Biochemist: What surface does this minibinder cover? The target is an ArsR family transcriptional regulator from Planctomycetota, possibly just one domain of it.

The target sequence: MSKTTSDSSKKIDTRRHAMMFAALGDDTRLKILVKLRSGTPQSIKQLSADLPVTRQAVTRHLRVLEEANFVAQEIHGRERRFVACSEAISEAHDVLNVIAQQWEDALVRLKSFAERK

The 69-residue starting binder: SPEDDALVAEILTQMRTVPALEKRLAELIAAYRAETSGAKKDELTQQMIGVLKQIREAMRKLTEAPSKV

Structural biologist: A largely helical, hydrophobic surface. The binder's first helix covers the patch around target Leu30, its second follows the target from His93 to Ala114, and both meet target Trp103. Every structure and outcome here is a model's prediction, not a measurement.

Biochemist: The first swap in the binder is Ile49→Leu. The isoleucine rests against target Leu110 and Lys111.

Structural biologist: That design ranks far lower. Leucine keeps both neighbours, but contacts with target Gly25 and His93 disappear elsewhere. Side-chain shape may matter, though the local contacts don't explain the drop.

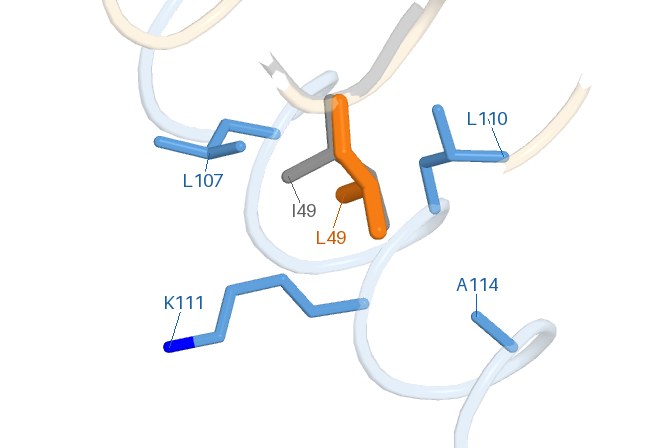
Binder Ile49→Leu near target Leu110 and Lys111, with the old side chain gray, the new one orange and target residues blue. The close-ups each come from a single predicted structure, whose polar contacts are dashed; some don't hold up in repeat predictions, and the text doesn't count them.

Biochemist: What about Glu22→Thr with Gly50→Asp? The glutamate touches target Trp103, and the glycine has no consistent partner.

Structural biologist: The modelled interaction gets much weaker. Threonine still meets Trp103 and aspartate finds no partner, while contacts with target His93 and Ala114 go. Neither swap can be singled out.

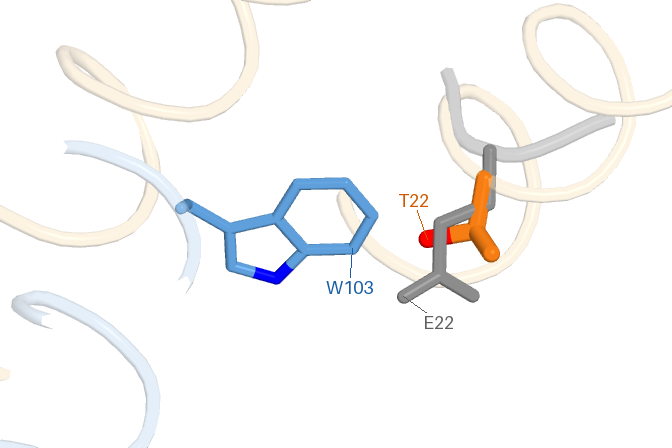
Binder Glu22→Thr beside target Trp103.

Biochemist: Binder Leu52 sits among target Trp103, Leu107 and Leu110. How does Leu52→Ile do?

Structural biologist: It is strongly disfavored by the calculation, which cannot place the binder reliably. Branching next to the backbone probably fits this site poorly.

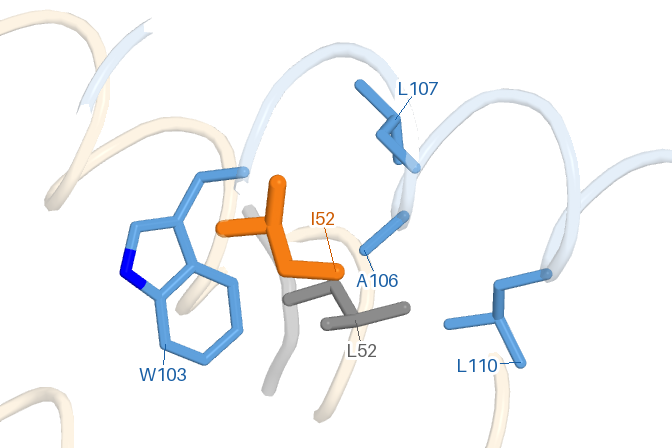
Binder Leu52→Ile with target Trp103, Leu107 and Leu110.

Biochemist: And Ile55→Trp, where the isoleucine leans on target Trp103?

Structural biologist: A far poorer predicted binder. No dependable arrangement emerges, perhaps because the large ring lacks room.

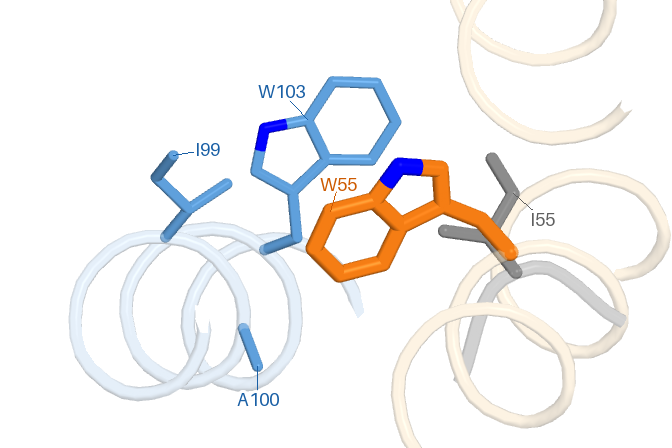
Binder Ile55→Trp near target Ile99, Ala100 and Trp103.

Biochemist: Next is Leu12→Met with Val69→Ile. The leucine contacts target Gly25, Asp26, Asp27 and Leu30, and the terminal valine grazes target Val34.

Structural biologist: This ranks higher and becomes the current lead, so both swaps carry forward. Methionine keeps the same partners, isoleucine reaches target Arg37, and binder Asp42 gains a salt bridge to target Lys117. Flexible methionine may settle better against the target's turn, but either swap could be responsible.

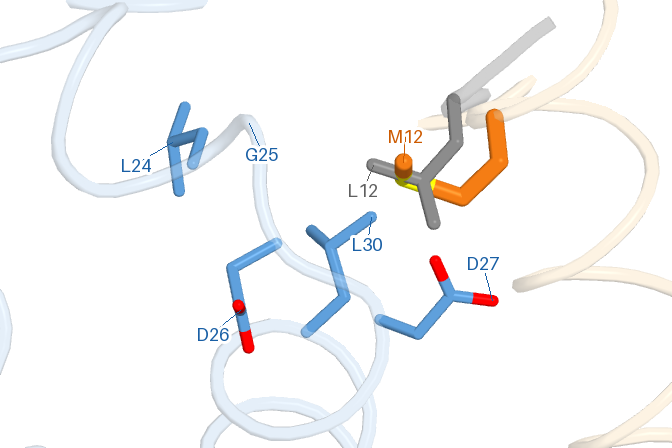
Binder Leu12→Met against target Gly25, Asp26, Asp27 and Leu30.

Biochemist: What does Met12→Gln do at that same turn?

Structural biologist: The modelled interaction gets weaker. Glutamine hydrogen-bonds to target Asp27 and keeps Leu30, but lets go of Gly25 and Asp26. Binder Met15 also loses target Leu24 and Gly25. Nonpolar coverage seems worth more than the new bond.

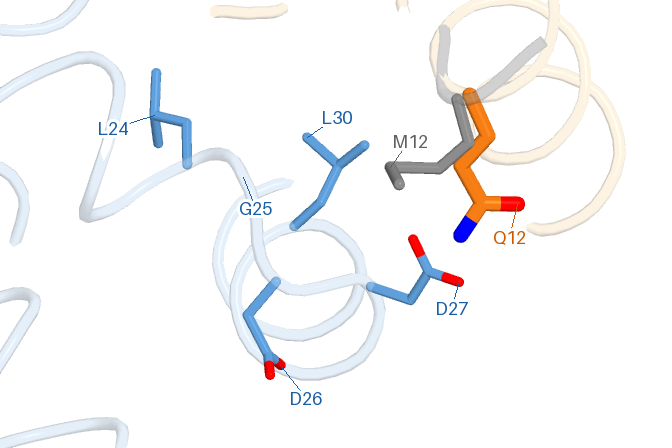
Binder Met12→Gln near target Gly25, Asp27 and Leu30.

Biochemist: Now Thr63→His. The threonine makes a backbone hydrogen bond with target His93 and lies against Leu96 and Asn97.

Structural biologist: It ranks far below the current lead. Histidine only skims those residues and the hydrogen bond is gone, suggesting that this end of the helix no longer seats closely.

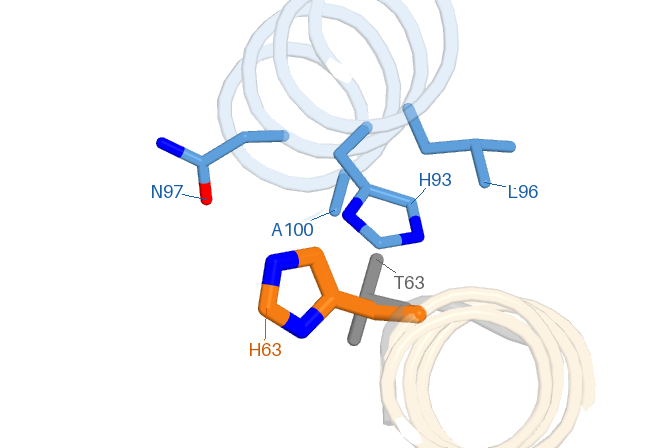
Binder Thr63→His with target His93, Leu96 and Asn97.

Biochemist: How about Arg16→Leu with Leu52→Tyr? The arginine brushes target Asp27, and the leucine occupies the site by target Trp103.

Structural biologist: The calculation strongly disfavors the pair, and the binder's placement becomes uncertain. Burying a bulky ring and its hydroxyl could be costly, though the other swap may contribute.

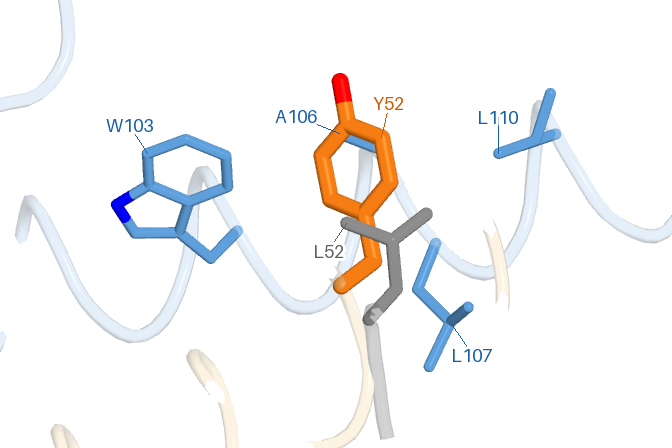
Binder Leu52→Tyr among target Trp103, Ala106, Leu107 and Leu110.

Biochemist: Take Leu25→Arg with Leu52→Asn. Both leucines touch target Trp103.

Structural biologist: That makes a much poorer predicted binder. Arginine has no lasting contact, and asparagine keeps only target Leu107. Both positions abandon the tryptophan, plausibly because polar groups suit its broad, oily face poorly.

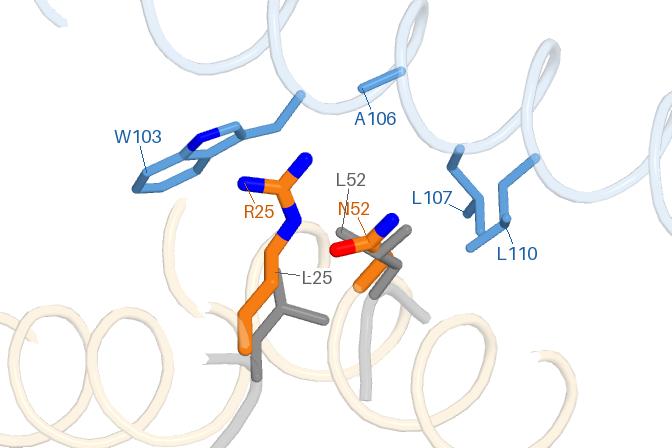
Binder Leu52→Asn and Leu25→Arg around target Trp103, Leu107 and Leu110.

Biochemist: And Leu52→Phe alone, replacing the leucine between target Trp103, Leu107 and Leu110?

Structural biologist: It ranks lower. The ring keeps those partners and adds target Ala106, but binder Lys53 now lies near target Lys111, another positive charge. The extra bulk may nudge the helix into a less comfortable fit.

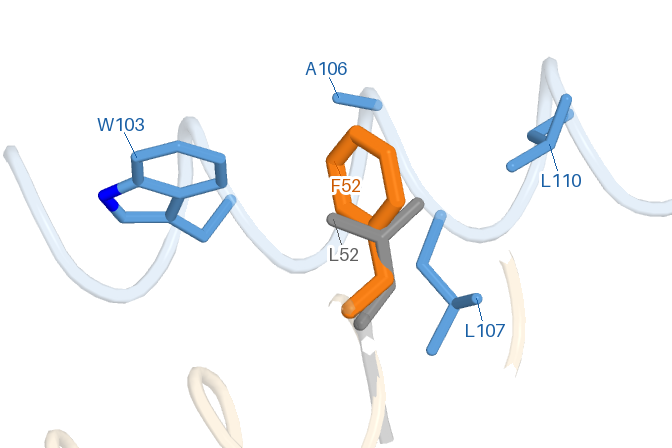
Binder Leu52→Phe with target Trp103, Ala106, Leu107 and Leu110.

Biochemist: What happens with Ile49→Asp, where isoleucine meets target Leu110 and Lys111?

Structural biologist: The modelled interaction becomes far weaker. Aspartate forms a salt bridge with Lys111 but leaves Leu110. The binder shifts, losing target Gly25 and the bridge to Lys117. A charge pair apparently cannot replace the hydrophobic fit.

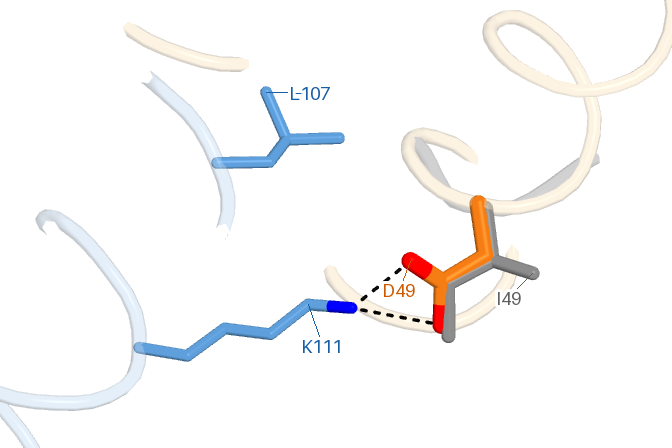
Binder Ile49→Asp near target Leu107 and Lys111, with the old binder laid onto the new pose.

Biochemist: And Ile55→Lys, at the isoleucine beside target Trp103?

Structural biologist: It ranks much lower. Lysine still reaches the tryptophan, while binder Lys53 comes close to target Lys111. The likely cost is putting a charge in nonpolar surroundings.

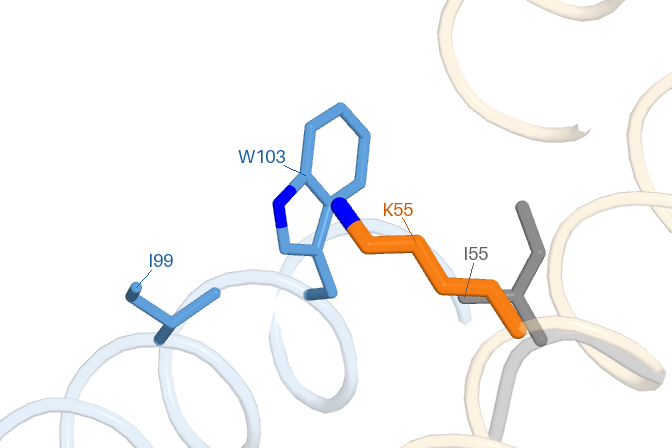
Binder Ile55→Lys beside target Ile99 and Trp103.

Biochemist: Consider Thr45→Val with Thr63→Tyr. The first threonine touches target Leu110, the second His93, Leu96 and Asn97.

Structural biologist: This design is a poorer predicted binder. Valine adds target Phe113, and tyrosine keeps the backbone bond while lying against His93. However, binder Lys53 and Arg56 both approach target Lys111, so repulsion may offset the gains. The two swaps' effects can't be separated.

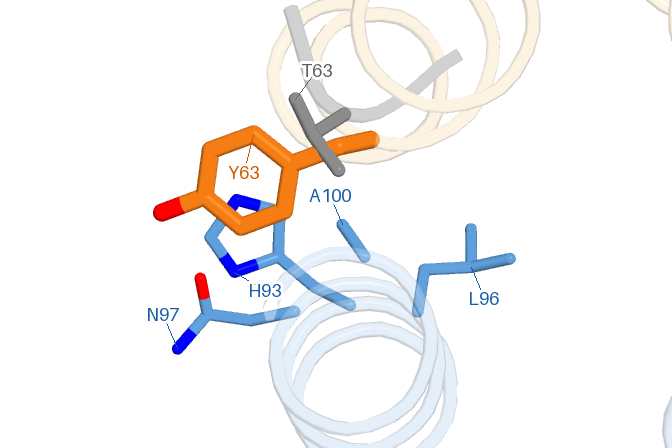
Binder Thr63→Tyr near target His93, Leu96 and Asn97.

Biochemist: What of Arg16→Glu with Leu52→Met? Again, the arginine grazes target Asp27 and the leucine sits by target Trp103.

Structural biologist: The ranking is essentially unchanged, and the current lead stays. Glutamate makes no regular contact, while methionine keeps leucine's partners and adds target Ala106. A pliable hydrophobic chain seems tolerated there, at least in this pairing.

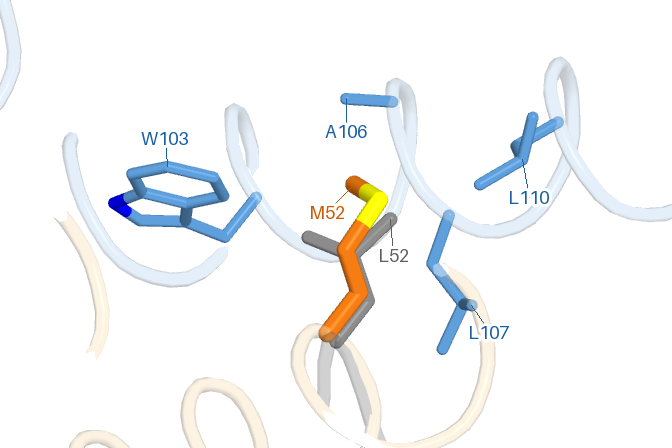
Binder Leu52→Met among target Trp103, Ala106, Leu107 and Leu110.

Biochemist: Then Val8→Trp with Leu25→Met? The valine contacts target Leu30 and Lys31, and the leucine target Trp103.

Structural biologist: Heavily disfavored by the calculation. The complex has no trustworthy geometry. Tryptophan may be too large for the valine's space, although the methionine could share the blame.

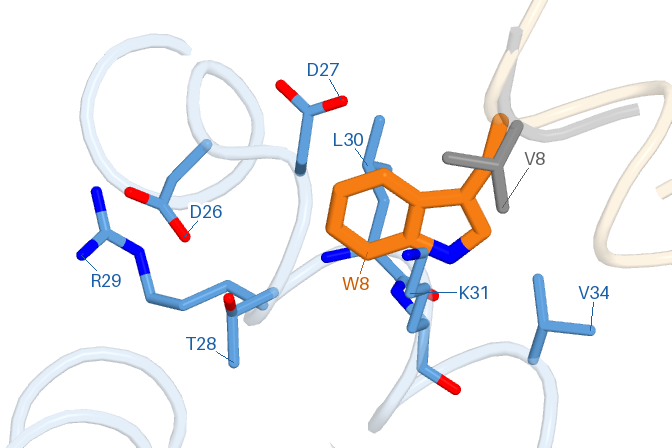
Binder Val8→Trp near target Asp27, Leu30, Lys31 and Val34, with the variant laid onto the earlier design's pose.

Biochemist: How does Pro66→Phe fare? The proline makes only glancing contact with target His93 and Leu96.

Structural biologist: The modelled interaction gets stronger, making this the current lead. Phenylalanine nestles among target Leu24, Ile89, Ala92, His93 and Leu96. Elsewhere, binder Val8 gains target Val34, while binder Met15 and Ile69 lose target Gly25 and Arg37, respectively. The ring probably fills a hydrophobic hollow, and removing proline may also steady the helix.

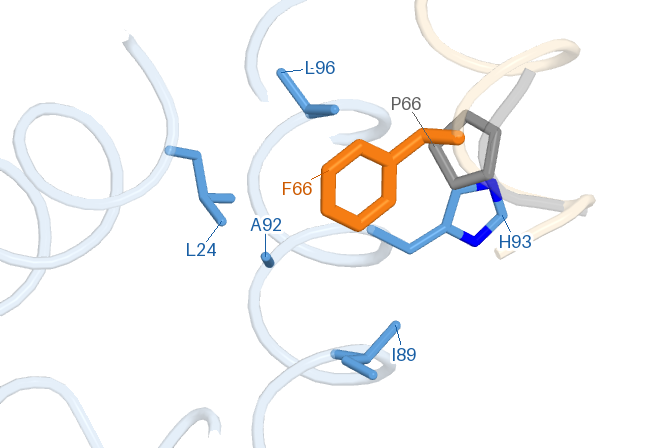
Binder Pro66→Phe with target Leu24, Ile89, Ala92, His93 and Leu96.

Biochemist: Which design is best overall?

Structural biologist: The one carrying Leu12→Met, Pro66→Phe and Val69→Ile. It ranks far higher than the start, and its interface is predicted with confidence.

Its sequence: SPEDDALVAEIMTQMRTVPALEKRLAELIAAYRAETSGAKKDELTQQMIGVLKQIREAMRKLTEAFSKI

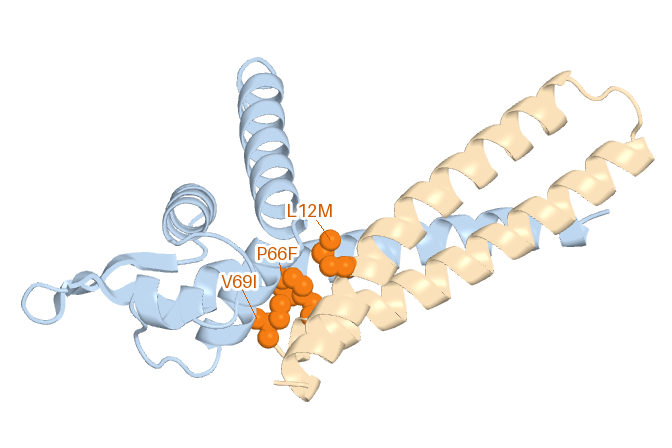
The whole final complex, with the target pale blue, the binder pale orange and side chains that differ from the start as orange spheres.

Biochemist: So what does this target want from a binder?

Structural biologist: The predictions favor closely fitted hydrophobic side chains. Along target Trp103, Leu107 and Leu110, that means binder Leu25, Ile49, Ile55 and leucine, or perhaps methionine, at 52. Around target Leu30, they favor a compact Val8 and a nonpolar Met12 on the binder, though Val8, like Leu25, is only varied alongside another swap. Near target His93, they favor binder Thr63 with its backbone hydrogen bond, and phenylalanine at 66. Modelled salt bridges border these patches, from binder Asp4, Arg16 and Arg56 to target Arg37, Asp27 and Glu104, respectively.

They disfavor polar or charged replacements at the hydrophobic positions, altered branching at binder 49 and 52, and rings at 52, 55 or 63. Positive charge close to target Lys111 may also be worth avoiding. Extra bulk looks most useful where the binder leaves a hydrophobic space unfilled.